Client: The target is PqqD from Streptomyces, a peptide chaperone in pyrroloquinoline quinone biosynthesis. What chemical problem does this site pose?

Target sequence: MTATVWRPALPPGGLLRTDAARGQEVLLLPERVVVLHGSARRVLELCDGQHTVDDITTQLTQQHPGSARAEDIAHFLTRLHAQGCLQ

Starting minibinder: PSEEEYEEAYKKLEELAKEGKEAVLNFLKENMPKEYEVIAEALKGKRIKIIASSGFLLIIFASNN

The two are predicted to dock like this:
């Protein structure tokens, strides 16, 4: 098996929820609830196993200039992966 | 709320998790009412095991009954 570029994905059973609390968002996992802020939902919507971190950062920084930085997005994804909230 | 206020609130939630779900929910209801609504629904029927925070990232470890 060759090493490949990381393509983040929600783990099995993971759900993004925009609750009736009007734009408050969580990532629901079987044994975790991750509280989301800002543009985090947009980042996680791209975590489908088909986008590299570079793909995600490029797309979001181009679509949302000034509101997202590539290093912040990559750091967020890495922290979630370390906590078992992303594959 | 400012970044510092979120971080301080999250540290308090980490401590309150040791006291139980009611303490966590009461703090959220009083201090973070928008977050309270979403979190309370997500934790319905579950127990809080631990709360971890890192910067703006808040993770609530919970299990079914």
């Amino acid at each position: 098996m060759t090493a490949t570029v990381w393509r983040p994905a929600l783990p099995p059973g993971g759900l993004l929820r925009t609750d009736a609390a009007r734009g408050q968002e969580v990532l629901l996992l079987p044994e975790r609830v991750v509280v989301l802020h800002g543009s985090a939902r947009r980042v996680l919507e791209l975590c489908d196993g088909q986008h590299t971190v570079d793909d995600i950062t490029t797309q979001l920084t181009q679509q949302h200039p000034g509101s997202a930085r590539a290093e912040d997005i990559a750091h967020f994804l890495t922290r979630l992966h370390a906590q078992g909230c992303l594959q | 709320p400012s970044e510092e206020e979120y971080e301080e609130a999250y540290k308090k939630l980490e401590e309150l998790a040791k006291e139980g779900k009611e303490a966590v929910l009461n703090f959220l209801k009083e201090n973070m009412p928008k977050e309270y609504e979403v979190i309370a629904e997500a934790l319905k029927g579950k127990r809080i095991k631990i709360i971890a925070s890192s910067g703006f990232l808040l993770i609530i470890f919970a299990s079914n009954n």

Consultant: A binder must satisfy the backbone hydrogen bonds of an exposed strand while covering hydrophobic side chains surrounded by polar and charged ones. The starting binder's second strand pairs L58, I60 and A62 with the backbone of target V35, V33 and E31, and its third helix lies across target V26, V33 and V35. All structures and binding effects here are predictions, untested by experiment. Each trial is compared with the parent sequence, the best design so far.

Client: What does L43→K do in the binder's third helix?

Consultant: It underperforms badly in silico. L43 only grazes target V33, yet with lysine the binder has no reliable placement. Leucine may support hydrophobic packing that a charge disrupts.

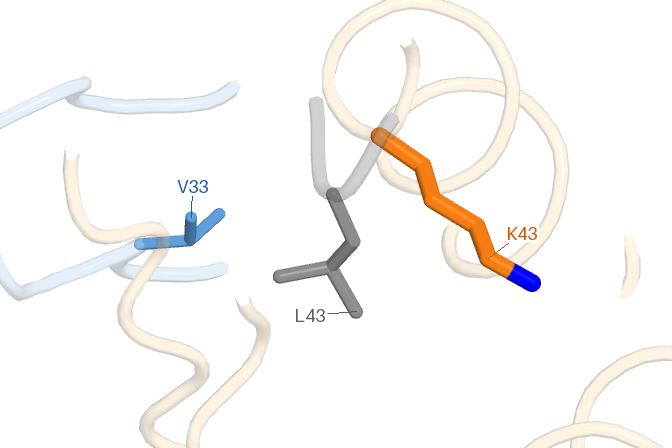
L43→K is overlaid on the parent's pose near target V33, with the old side chain gray, the new one orange and target residues blue. Only one of the repeated predictions is pictured each time, with dashes for its possible hydrogen bonds; some don't hold up in repeat predictions, and the text doesn't count them.

Client: And K34→L, in the same helix?

Consultant: This replacement underperforms in silico. K34 lightly touches target Q24, and the leucine variant's position is uncertain. A flexible, charged side chain plausibly suits this polar edge better.

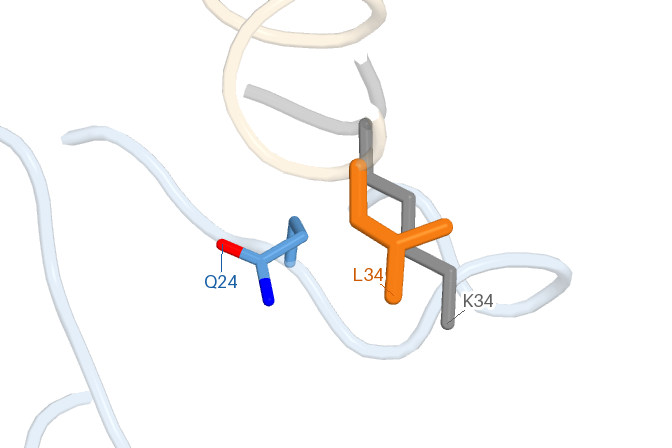
K34→L is shown beside target Q24.

Client: How does F56→L fare, in the binder loop between the strands?

Consultant: It outperforms the parent sequence in silico and is carried forward. Both side chains merely brush target H37, so the contacts do not explain the gain.

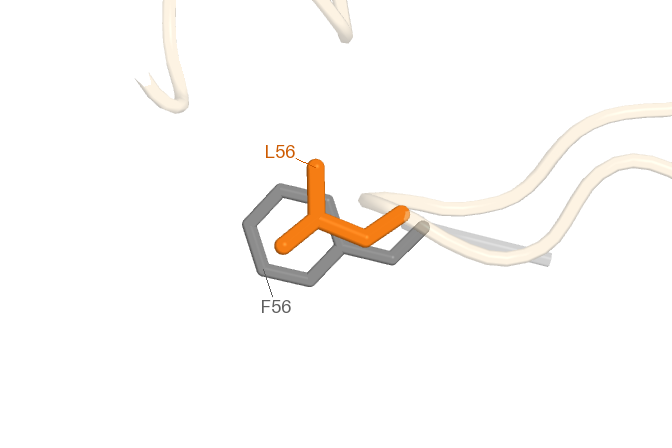
F56→L is shown with no target residue close enough to draw.

Client: What about L43→K/F61→H?

Consultant: In silico, the pair underperforms by a wide margin. In the parent, L43 grazes target V33 and second-strand F61 rests against target R32; the variant has no dependable arrangement. L43→K was already damaging alone, so histidine's effect is unknown.

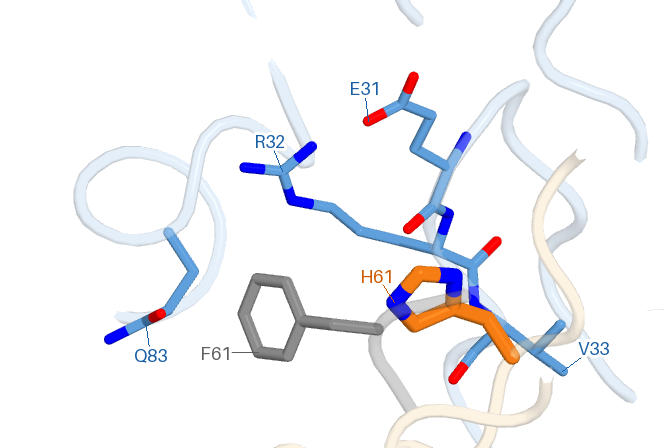
F61→H is overlaid on the parent's pose near target E31, R32, V33 and Q83.

Client: What happens with I39→W/I60→V?

Consultant: That variant greatly underperforms in silico. Binder I39 covers target V35 and I60 pairs with the backbone of target V33, but the new contacts are uncertain. Valine retains the same backbone groups, so tryptophan's bulk or lost side-chain packing could be responsible.

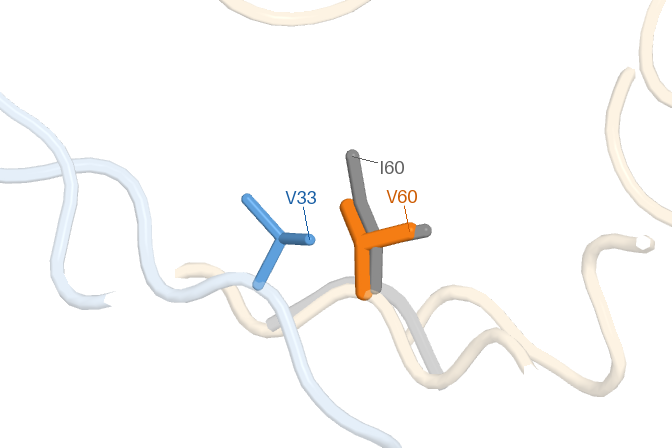
I60→V is overlaid on the parent's pose beside target V33.

Client: And A42→L, in the third helix?

Consultant: It underperforms sharply in silico. A42 sits against target V33, and with leucine no convincing complex emerges. There is probably too little room between helix and target for the larger side chain.

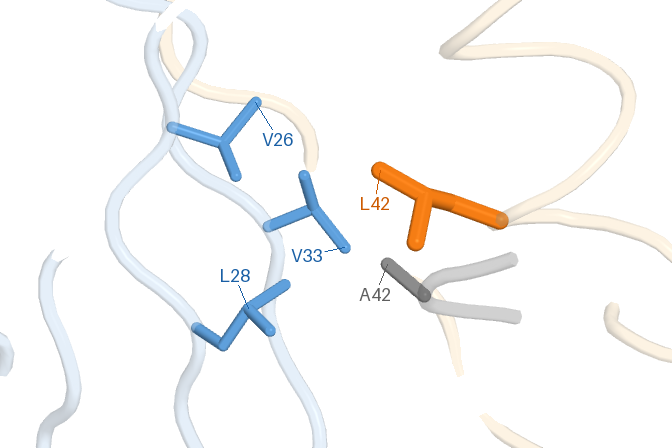
A42→L is shown with target V26, L28 and V33.

Client: How does L43→D compare?

Consultant: Aspartate underperforms heavily in silico. Leucine's light touch on target V33 gives way to an unresolved binding mode. With either charge disfavored, the likely problem is losing a hydrophobic side chain.

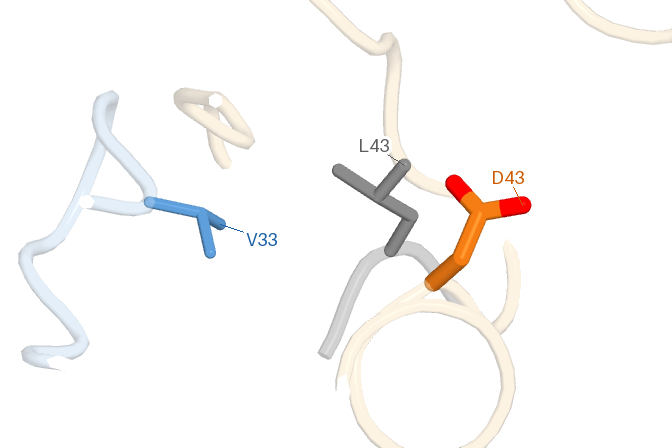
L43→D is overlaid on the parent's pose near target V33.

Client: What comes of E35→D/L43→Q?

Consultant: Together they underperform severely in silico. Binder E35 lies against target Q24 and L43 skims target V33, while the variant cannot be placed reliably. Another polar residue at 43 fits the earlier pattern, although shortening E35 may also contribute.

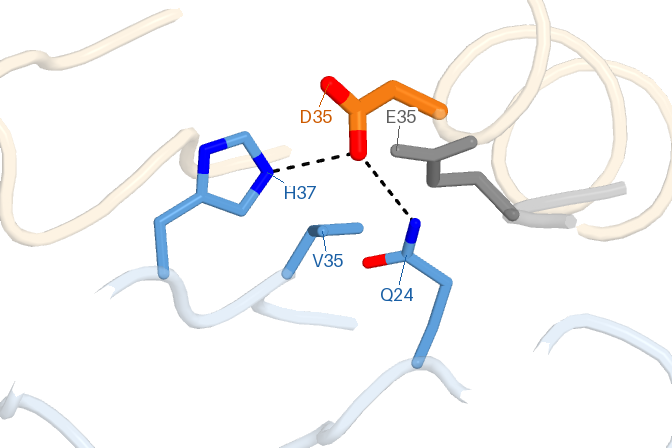
E35→D is shown with target Q24, V35 and H37.

Client: And I59→L, in the second strand?

Consultant: In silico it underperforms by a large margin. I59 nestles among target R32, V34 and Q83, whereas leucine leaves the docking in doubt. The two are isomers, which points to shape: isoleucine branches nearer the backbone, favors strands and may fit this surface better.

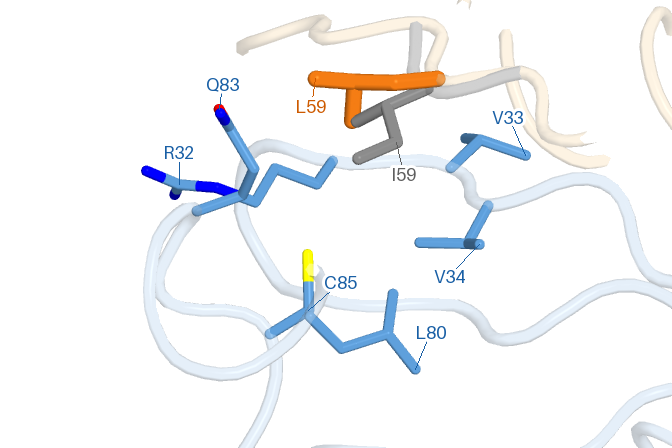
I59→L is overlaid on the parent's pose among target R32, V34, L80, Q83 and C85.

Client: What does S54→T do in the first strand?

Consultant: It underperforms in silico. Serine hydrogen-bonds to target R79, while threonine only leans against it, and binder Y10 also loses its hydrogen bond to target H37. The added methyl group may shift the fit enough to disturb both.

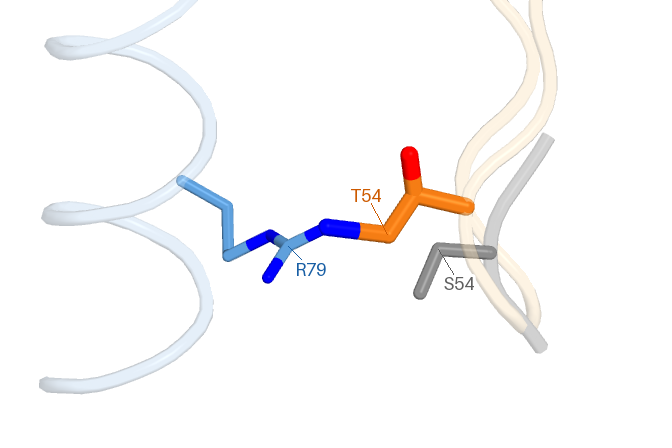
S54→T is shown beside target R79.

Client: How about L58→W/A62→E?

Consultant: The combination strongly underperforms in silico. Binder L58 and A62 pair with the backbone of target V35 and E31, and L58 also packs against that valine. The variant's geometry is unclear. Crowding by tryptophan and repulsion between glutamates are both plausible, and this trial cannot separate them.

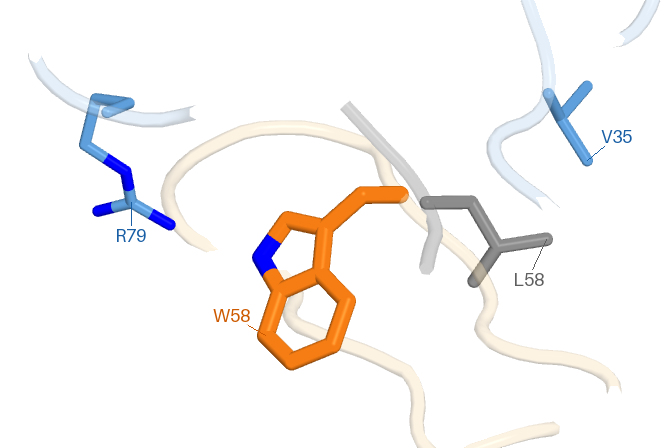
L58→W is overlaid on the parent's pose near target V35 and R79.

Client: And V38→F/I39→F?

Consultant: This pair underperforms markedly in silico. Binder V38 fits against target D19, Q24 and V26, and I39 against target V35. With two phenylalanines there is no trustworthy fit, perhaps because the rings hold the helix away from the target.

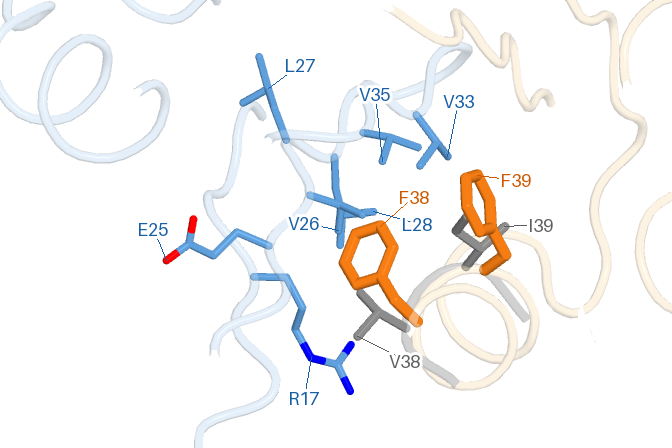
V38→F/I39→F is overlaid on the parent's pose near target R17, V26, L28, V33 and V35.

Client: What about Y6→Q, in the first helix?

Consultant: Glutamine underperforms badly in silico. Y6 rests against target H37, and without it the binder's placement becomes uncertain. An aromatic ring probably offers histidine a broad surface that an amide cannot match.

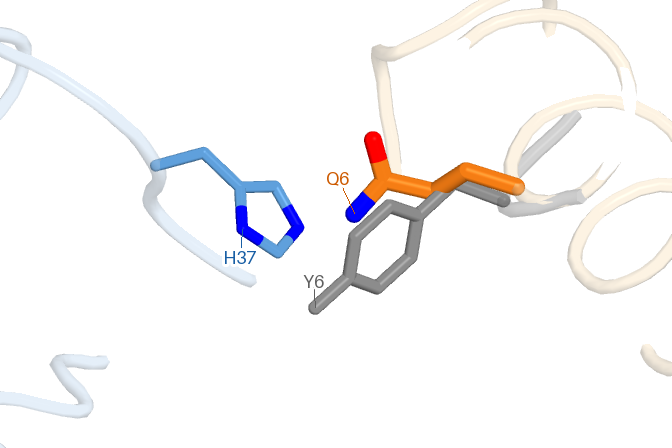
Y6→Q is overlaid on the parent's pose beside target H37.

Client: How does K49→R/F61→L turn out?

Consultant: It underperforms substantially in silico. First-strand K49 forms a salt bridge with target E31, and F61 lies against target R32; neither new residue has dependable contacts. Charge and hydrophobicity are retained, so shape may matter at one or both positions.

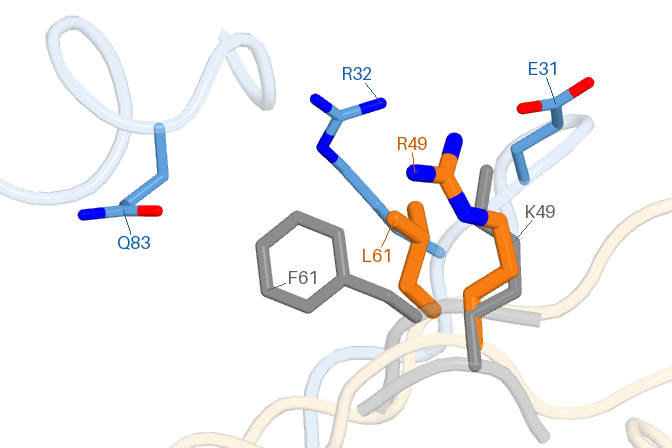
K49→R/F61→L is overlaid on the parent's pose near target E31, R32 and Q83.

Client: And Y10→G?

Consultant: In silico, glycine underperforms severely. Y10 hydrogen-bonds to target H37, and the variant lacks a well-defined bound position. Glycine removes the bonding side chain and may also loosen the first helix.

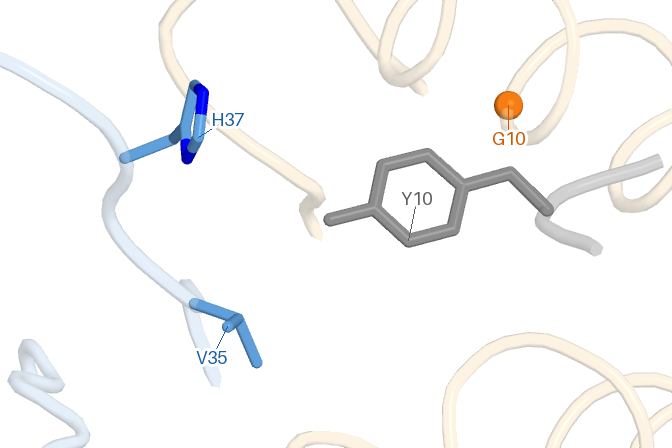
Y10→G is shown with target V35 and H37.

Client: What happens with E8→K/I50→R?

Consultant: The pair greatly outperforms the parent sequence in silico, and both replacements are kept. Neither position, in the first helix and first strand respectively, touches the target consistently before or after, so contacts offer no explanation. The added positive charge might affect the binder's fold or long-range electrostatics, but neither replacement can be credited alone.

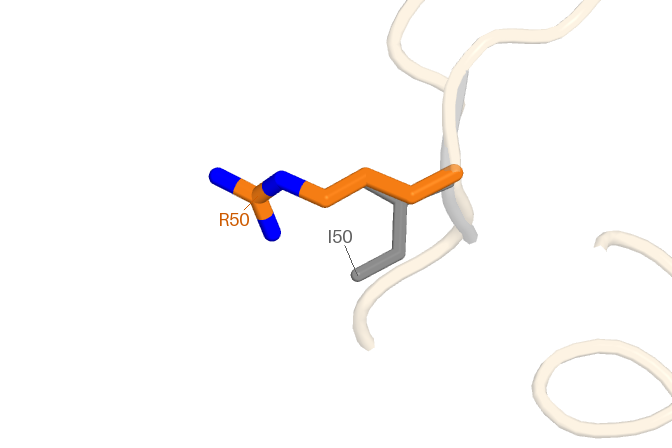
I50→R is shown with no target residue near enough to draw.

Client: And Y6→E/V38→E?

Consultant: That variant underperforms heavily in silico. E38 gains a salt bridge to target R17 and still meets target V26, but loses valine's packing against target D19 and Q24. E6 only brushes target H37, where tyrosine packed, and binder K34 no longer rests on target Q24. The salt bridge apparently cannot offset these losses, though each replacement's share is unknown.

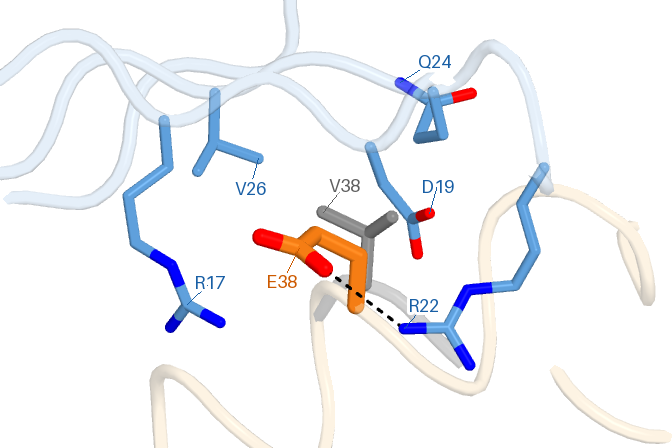
V38→E is shown with target R17, D19, R22, Q24 and V26.

Client: Which design is best overall?

Consultant: The one carrying E8→K/I50→R/F56→L, which far outperforms the start in silico and has a confidently predicted interface.

Final sequence: PSEEEYEKAYKKLEELAKEGKEAVLNFLKENMPKEYEVIAEALKGKRIKRIASSGLLLIIFASNN

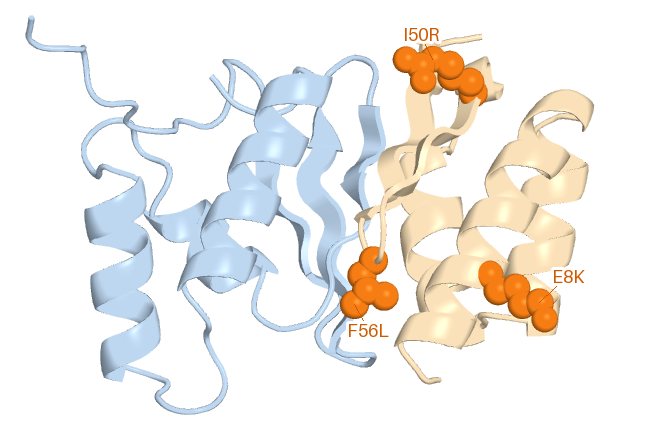
The final complex shows the target in pale blue and the binder in pale orange, with the E8→K/I50→R/F56→L side chains as orange spheres.

Client: So what does this target want from a binder?

Consultant: The predictions favor a strand that pairs binder L58, I60 and A62 with target V35, V33 and E31, with isoleucine at 59 fitting against target R32, V34, Q83 and C85. Alongside it, they favor compact hydrophobic residues at binder 38 and 39, a small one at 42 and leucine at 43. Around the rim, they favor binder Y6 and Y10 at target H37, S54 at target R79 and K34 near target Q24. The best design also retains K49 opposite target E31 and F61 against target R32, although these change only in paired trials.

The predictions argue against extra bulk on the helix face, charge at binder 43, loss of either tyrosine, and assuming that a similar side chain is harmless at 54 or 59. The predicted gains come from positions with little or no target contact, with the central interface left intact.